Minibinder design against an Oxalobacter replication-associated protein

The target was the Oxalobacter replication-associated protein ORF2/G2P domain-containing protein, possibly a single domain of it: MDRTATKGIGMNWYNEAYEIEGSLYEVWVEHIHDTLHSYKNTDWCDVTLSLKPYIFQEWGDYERLSHDEASKFIKELLKRLNIKVYGKAYRRHGKKLLCIPVIEANKMGRLHIHMFLSIPDYMQYDLDEFCVLVLDTAKELRWCESDKHAQNLVRHHKGIQDVDGWVSYILKDIERKPDILDVTNMHLPALA

The starting design was a 63-residue minibinder: KKITLKQLKEGVKLSFDFISYLNSLDIDDLSDDEIKEKIRKFAKEKGAEELADALIIMWETFK

Co-folded model of the target and the binder:
């Protein structure tokens, strides 16, 4: 079994082992949708980041961006954001931004990041401040494209009710490409 | 063997809860054996102790 294919969301392994009644993908997407709607009135942003395809090396060679490096980029971005937003609550108690991270290649093979991120309740009076924080933090990281033509965009939304368009649009190809959902960086706990 | 829609929904919820649980762990401070023990405890708490070995294999695939 190709470990890269099973590393995504585990759906391919599950489908190979069992004959299932229904669609594993549809049940997964429905669960994400239902979980998001349990976070009533949560403000959120959609994040789009363009990543560099290559970084120049000193000896004239190039470091090429891999899917694993894109996942590590998301991990570091979220770590920095959670430290900046929650500080000790993150470090001591694991309080984290809600996150659904997606790594997607465009037609040219260039990797982009799409994320759902919650906006902390204490920032509810200036949602733009959070969006700026996300962009500034992403630009600290070496893989974030800084070219003036980069499509780095963070848009905020009041309340969770507008999330359905994002879920259906961003996750439309996940059944065919199960590794676009970066499950290792996802954070969607059930409300206790 | 066949899995009904109800069993599928329950399995997806468990897998989702498991992914969320794994992502809550500070793995930099934990050995592999400590993580495996936490996975067994998670499975027991969810009433799915018979699936503990499968969850450990899933974690080993992700790491």
């Amino acid at each position: 079994m190709d470990r890269t294919a099973t590393k995504g969301i585990g759906m391919n392994w599950y489908n190979e082992a069992y004959e299932i009644e229904g669609s594993l993908y549809e049940v997964w997407v429905e669960h994400i949708h239902d979980t998001l709607h349990s976070y009533k009135n949560t403000d959120w942003c959609d994040v789009t980041l363009s990543l560099k395809p290559y970084i120049f090396q000193e000896w004239g060679d190039y470091e090429r961006l891999s899917h694993d490096e894109a996942s590590k980029f998301i991990k570091e971005l979220l770590k920095r954001l959670n430290i900046k937003v929650y500080g000790k609550a993150y470090r001591r108690h694991g309080k984290k931004l809600l996150c659904i991270p997606v790594i997607e290649a465009n037609k040219m093979g260039r990797l982009h990041i799409h994320m759902f991120l919650s906006i902390p309740d204490y920032m509810q009076y200036d949602l733009d401040e959070f969006c700026v924080l996300v962009l500034d933090t992403a630009k600290e990281l070496r893989w974030c494209e800084s070219d003036k033509h980069a499509q780095n965009l963070v848009r905020h939304h009041k309340g969770i009710q507008d999330v359905d368009g994002w879920v259906s649009y961003i996750l439309k190809d996940i059944e065919r490409k199960p590794d676009i959902l970066d499950v290792t960086n996802m954070h969607l706990p059930a409300l206790a | 063997k066949k899995i009904t829609l109800k069993q599928l929904k329950e399995g997806v919820k468990l897998s989702f809860d498991f992914i969320s649980y794994l992502n809550s762990l500070d793995i930099d401070d934990l050995s592999d054996d400590e993580i495996k023990e936490k996975i067994r405890k998670f499975a027991k708490e969810k009433g799915a102790e018979e699936l503990a070995d499968a969850l450990i294999i899933m974690w080993e695939t992700f790491k």

The site combined a target strand (Y18 to I20), a helical face (L24, V27, W28, H31) and a stretch near the C-terminus (V183 to L188). The binder began with its N-terminal strand paired to the target strand, its first helix running across the other two patches, and the end of its third helix near target K7. All structures and effects here came from computational prediction, and none was confirmed by experiment.

Round 1. The S20D variant's affinity probably sank below that of the starting design. Binder S20, in the first helix, had only grazed target L188 and P189. With aspartate there, the complex could not be modelled reliably, so no contacts explained the loss.

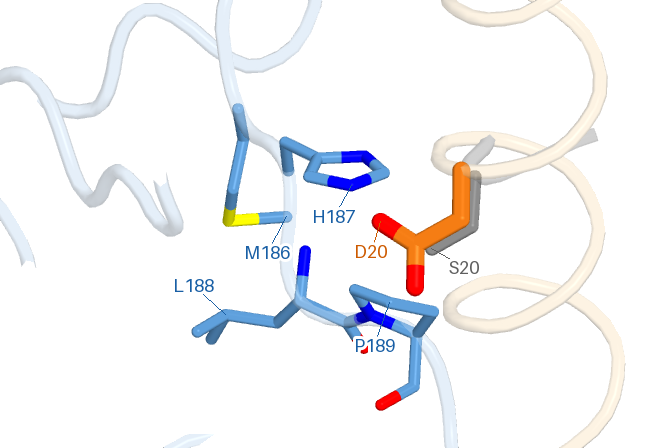
S20D near target M186, H187, L188 and P189, with the variant overlaid on the earlier pose, the old side chain in gray, the new one in orange and target residues in blue. Throughout, dashed lines are the polar contacts of just the one model drawn; the text goes by what most predictions agree on, which may be fewer bonds.

Round 2. The binder took S20D, S24D and E60F together, and its predicted affinity rose. The pose shifted, and binder D20 formed a salt bridge with target K96. Binder S24 had brushed that lysine, but D24 held no steady contact, nor did position 60 before or after. Binder K1 and D53 gained hydrogen bonds to target A17 and Y18, while binder N23 lost two. Since S20D alone had fared worse, the gain apparently needed at least one of its companions. All three were kept.

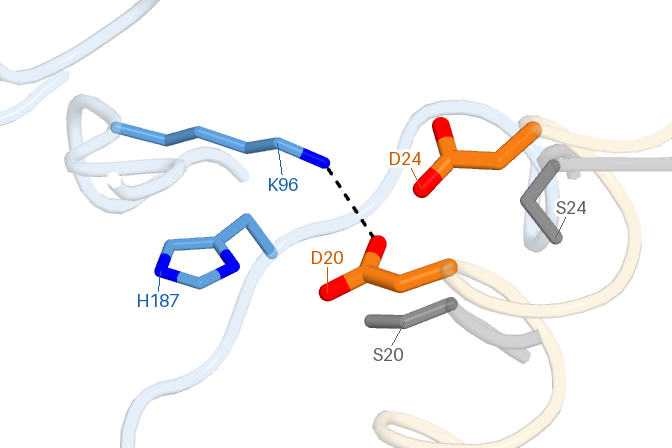
S20D and S24D with target K96 and H187, the previous binder overlaid on the variant's pose.

Round 3. Summary for S15L: a predicted improvement. Serine at this first-helix position had scarcely reached target W28, whereas leucine packed against it. The larger nonpolar side chain probably covered the indole ring better. L15 was carried forward.

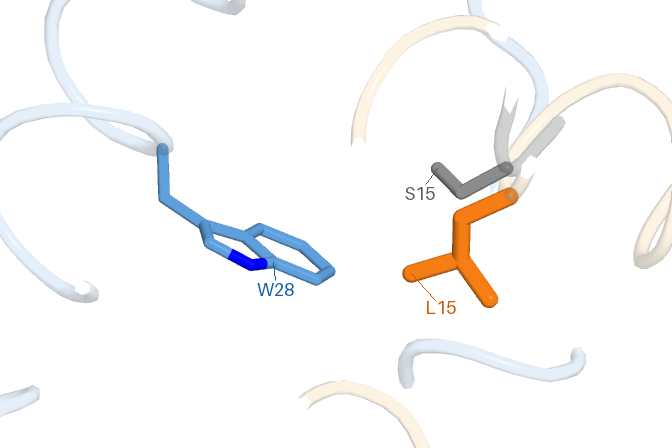
S15L beside target W28.

Round 4. The M58F variant's affinity probably climbed above the running best. Binder M58, in the third helix, had made only glancing contact with target L24 and W28. Phenylalanine packed against both and against V27, suggesting that a broad, rigid ring filled this hydrophobic patch better than a flexible chain. F58 was retained.

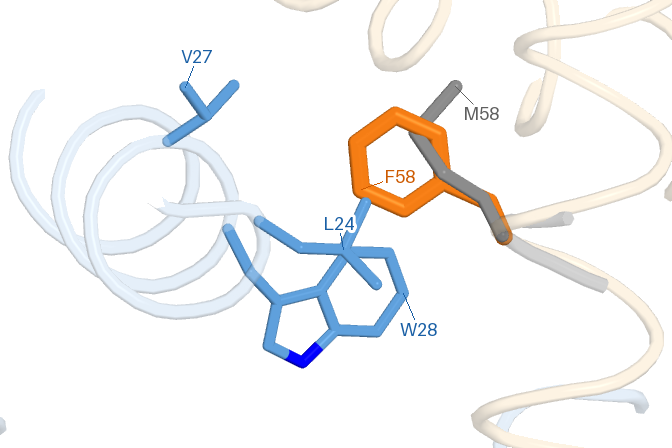
M58F with target L24, V27 and W28.

Round 5. With L5D, L15S and L55F, the binder's predicted affinity fell steeply. Binder D5 kept the leucine's backbone hydrogen bond and packing with target E21, but put one acid beside another. S15 still touched target W28, and position 55 had no steady contact either way. Binder I19 and F58 lost their packing on target V183 and V27, respectively. Charge repulsion and the reversal of round 3 were both plausible causes, and the set was dropped.

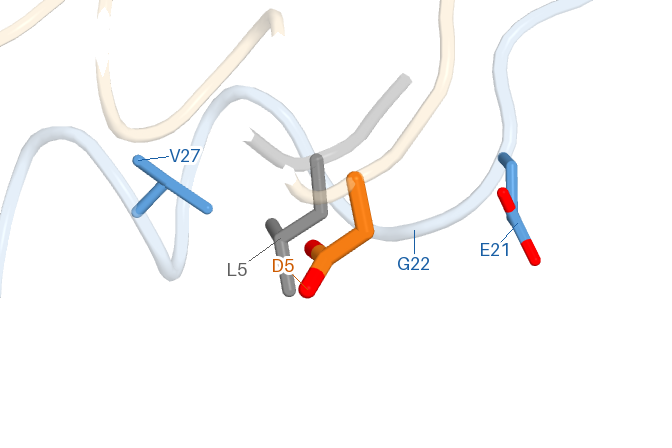
L5D with target E21, G22 and V27.

Round 6. Summary for I3L: a neutral change in predicted affinity. Like isoleucine, leucine in the binder's strand packed on target Y18 and I20 and made backbone hydrogen bonds with E19 and E21. Either aliphatic shape seemed to fit, and I3 stayed.

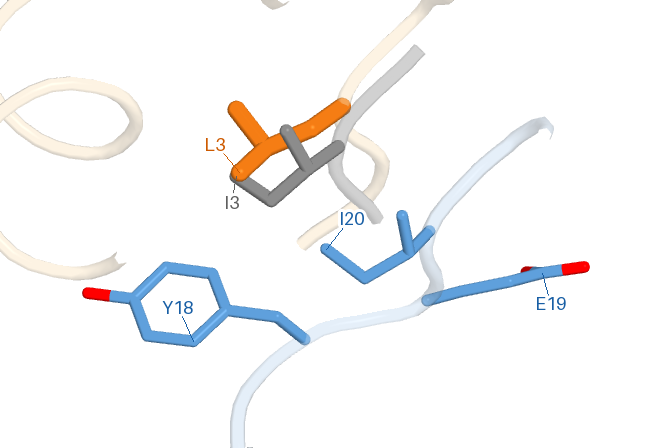
I3L against target Y18, E19 and I20.

Round 7. The V12R variant's affinity probably dropped far below the running best. Binder V12 sat in the first helix against target V27, W28 and H31. Arginine kept those contacts and added a hydrogen bond to H31, but the cost of fitting a long, charged side chain into a largely nonpolar spot likely outweighed that bond. Valine was kept.

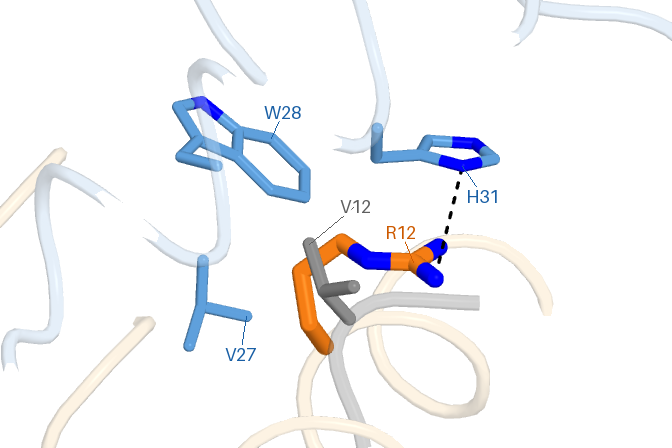
V12R among target V27, W28 and H31.

Round 8. The binder was given I3Y, and its predicted affinity fell sharply. Isoleucine had packed on target Y18 and I20 within the strand pairing, whereas the tyrosine variant yielded no trustworthy pose. Given that leucine had been tolerated, the ring may have been too bulky. I3 remained.

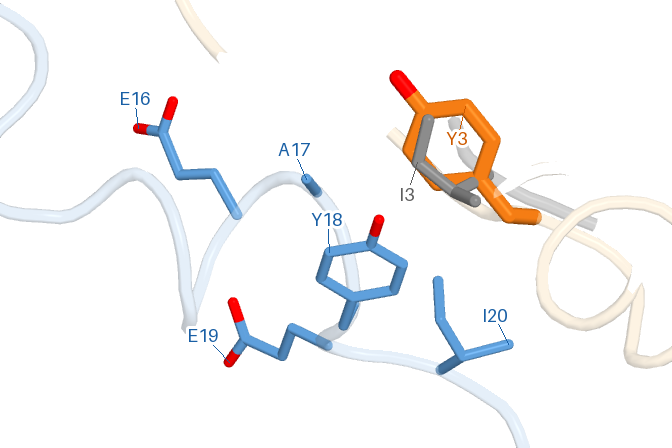
I3Y beside target residues E16 to I20.

Round 9. Summary for L15P: a large predicted setback. Binder L15 had packed on target W28, while proline made no lasting contact. Proline also lacks the amide hydrogen that a helix needs, so it may have distorted the first helix. It was discarded.

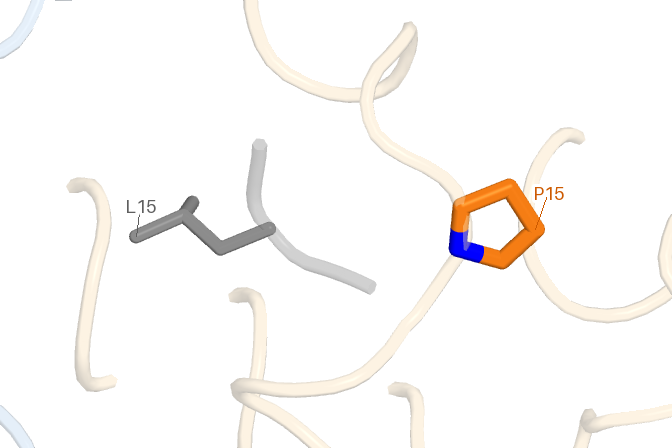
L15P, with the previous binder overlaid on the variant's pose and no target residue close enough to be drawn.

Round 10. The F62K variant's affinity probably sank below the running best. Binder F62, at the end of the third helix, had by now settled against target L24, Y25, W28 and I174. Lysine left that cluster and only skimmed target P178 and V183. Binder K9 traded packing on target V27 for a salt bridge with E30, which apparently did not make up for the lost aromatic packing. F62 stayed.

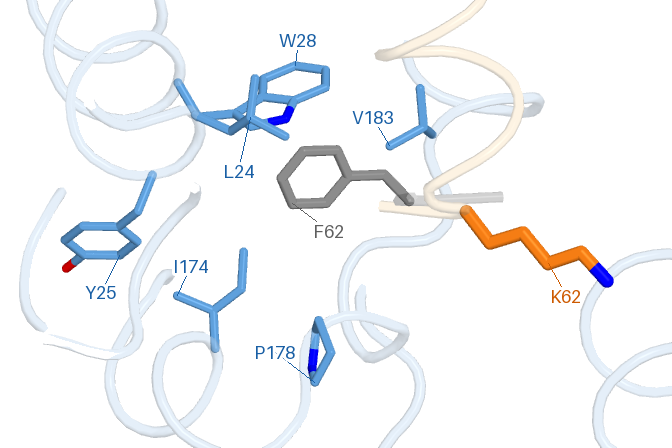
F62K with target L24, Y25, W28, I174, P178 and V183.

Round 11. W59Y and K63R went in together, and predicted affinity rose. Binder Y59 packed on target T184 as tryptophan had. The terminal K63 had brushed T184, while R63 lay near target K7, a pairing of like charges that offered no obvious benefit. Elsewhere, binder D24 and D26 gained salt bridges with target K96 and K79, and binder K13 packed on target H31. The gain may have been indirect, and neither substitution could be credited alone. Both were kept.

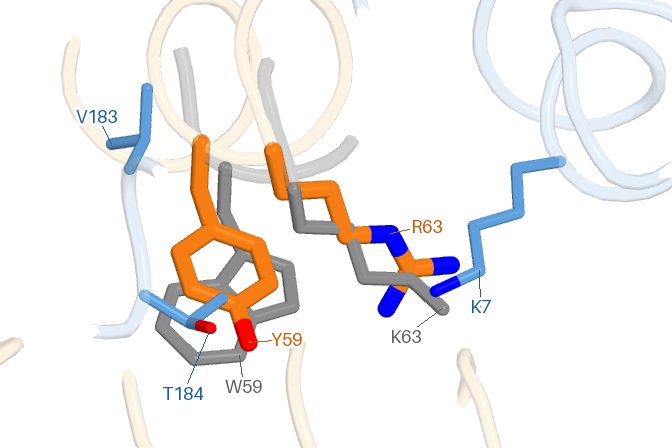
W59Y and K63R with target K7, V183 and T184.

Round 12. Summary for Y21K: a predicted setback. Neither residue at this first-helix position held a steady contact with the target. However, binder D26 and D28 lost salt bridges with target K79 and K75, and binder Y59 came away from target T184, hinting at an indirect effect. Y21 stayed for the next round.

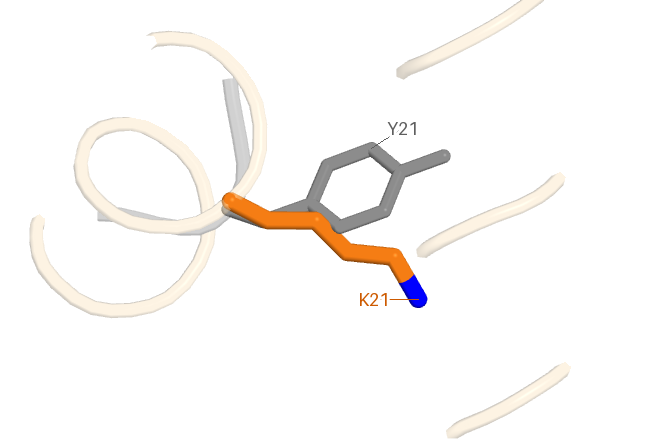
Y21K, with no target residue close enough to be drawn.

Round 13. The affinity of the variant with D20L, I27L and D53E probably dropped far below the running best. Binder D20 had made a salt bridge with target K96 and a hydrogen bond to H187, neither possible for a leucine side chain. Binder I27, in a loop, had grazed target K75, and binder D53, in the third helix, had hydrogen-bonded to and packed on target Y18. The variant could not be placed with confidence, so the cause was unresolved, and all three were dropped.

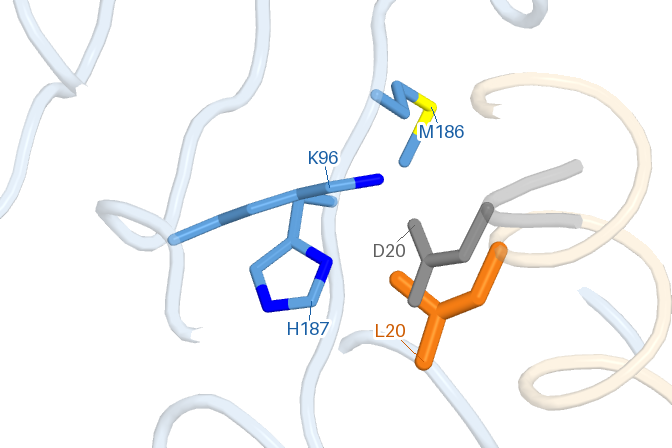
D20L with target K96, M186 and H187, the variant overlaid on the earlier pose.

Round 14. The binder received Y21K, D28W and L55M, and its predicted affinity rose. Positions 21 and 55 had no steady target contact before or after. In the loop, binder D28 had formed a salt bridge with target K75, and the new tryptophan packed along target D68, S71, K72 and K75, plausibly using the lysines' nonpolar stems. Binder N23 and L25 gained backbone hydrogen bonds to target K75, and binder I27 packed on target T184, though binder D24 and D26 lost their salt bridges to target K96 and K79. As Y21K alone had been a setback, D28W was the likeliest contributor, but it was never tested singly. All three were carried forward.

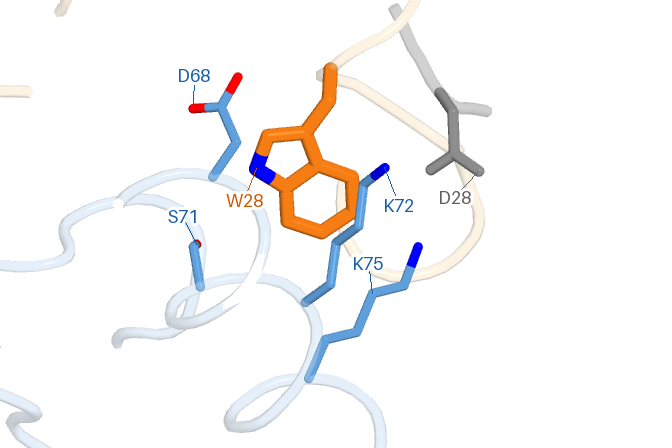
D28W with target D68, S71, K72 and K75, the previous binder overlaid on the variant's pose.

Round 15. Summary for K9E: a neutral change in predicted affinity. Binder K9, in the first helix, had packed on target V27, which glutamate only brushed. Neither that contact nor the sign of the charge seemed to matter much, and K9 stayed.

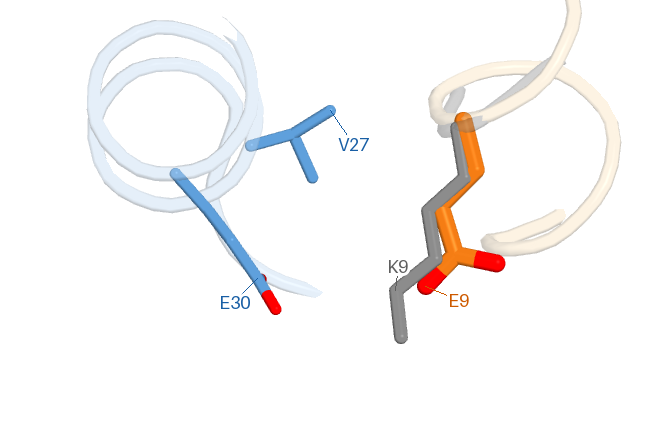
K9E near target V27 and E30.

Round 16. The K1L and F58Y variant's affinity probably sank below the running best. Binder L1 kept the lysine's backbone hydrogen bonds with target A17 and E19 and its packing on Y18. Binder Y58 still packed on target L24, V27 and W28 and added a hydrogen bond to the L24 backbone. Burying a hydroxyl may have cost more than that bond returned, although K1L could also have been responsible. Neither was kept.

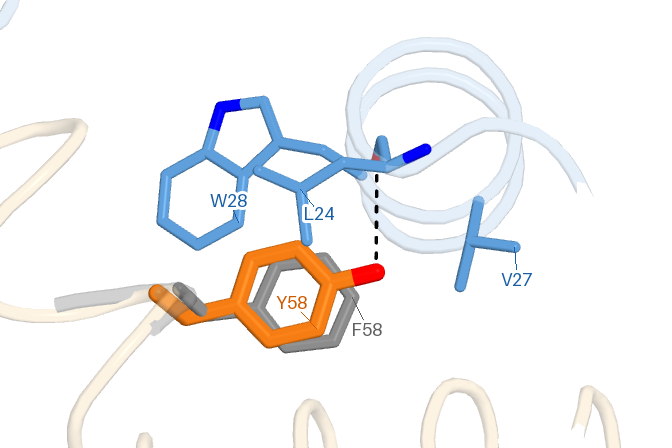
F58Y with target L24, V27 and W28.

Round 17. With F60E and R63K, the binder's predicted affinity held steady. Binder F60 had come to pack on target W13, which glutamate hardly reached. Binder R63 had packed on target K7 and made a backbone hydrogen bond with it despite their like charges, whereas K63 lightly touched target D179, L181 and V183. Binder D24 and D26 regained their salt bridges to target K96 and K79 as a few other contacts lapsed. Either F60 and R63 were dispensable or the changes offset each other, and the running best stood.

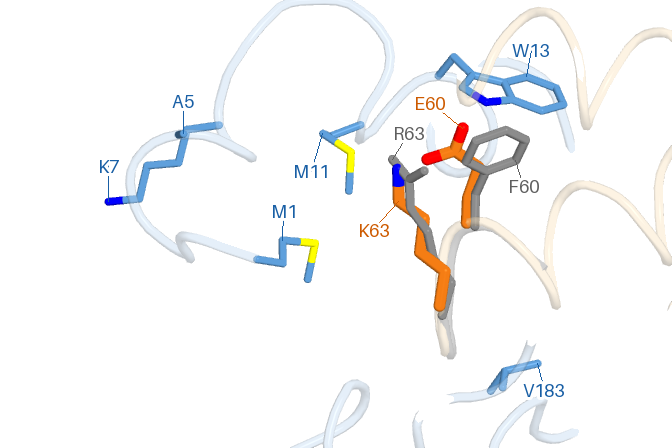
F60E and R63K with nearby target residues including K7, W13 and V183.

The best design overall came from round 14 and carried S15L, S20D, Y21K, S24D, D28W, L55M, M58F, W59Y, E60F and K63R. Its interface was modelled with confidence, and its predicted affinity was far above the starting design's.

Final sequence: KKITLKQLKEGVKLLFDFIDKLNDLDIWDLSDDEIKEKIRKFAKEKGAEELADAMIIFYFTFR

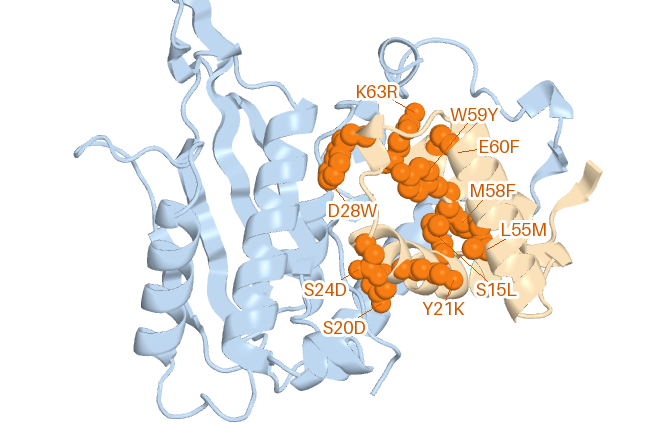
The final complex, with the target in pale blue, the binder in pale orange and the side chains that differ from the start as orange spheres.

Against this target, the predictions favored nonpolar cover for the helical face around target L24, V27 and W28. That meant phenylalanine at binder positions 58 and 62, valine at 12 and leucine at 15, although L15's contact did not persist in the final model. They also favored backbone pairing with target A17 to E21, with isoleucine or leucine at binder position 3. Binder D20 near target K96 and H187, D53 against target Y18, and W28 along target D68 to K75 were part of the best design, but support for them came only from combined substitutions. Binder position 9 accepted either charge.

The predictions disfavored arginine at binder position 12, lysine at 62, tyrosine at 3 and proline at 15, and less certainly an acid at 5 or a hydroxyl on the ring at 58. Both variants that added a hydrogen bond from a substituted side chain on the hydrophobic face were predicted to bind more weakly, so close nonpolar packing appeared to be what that surface needed most.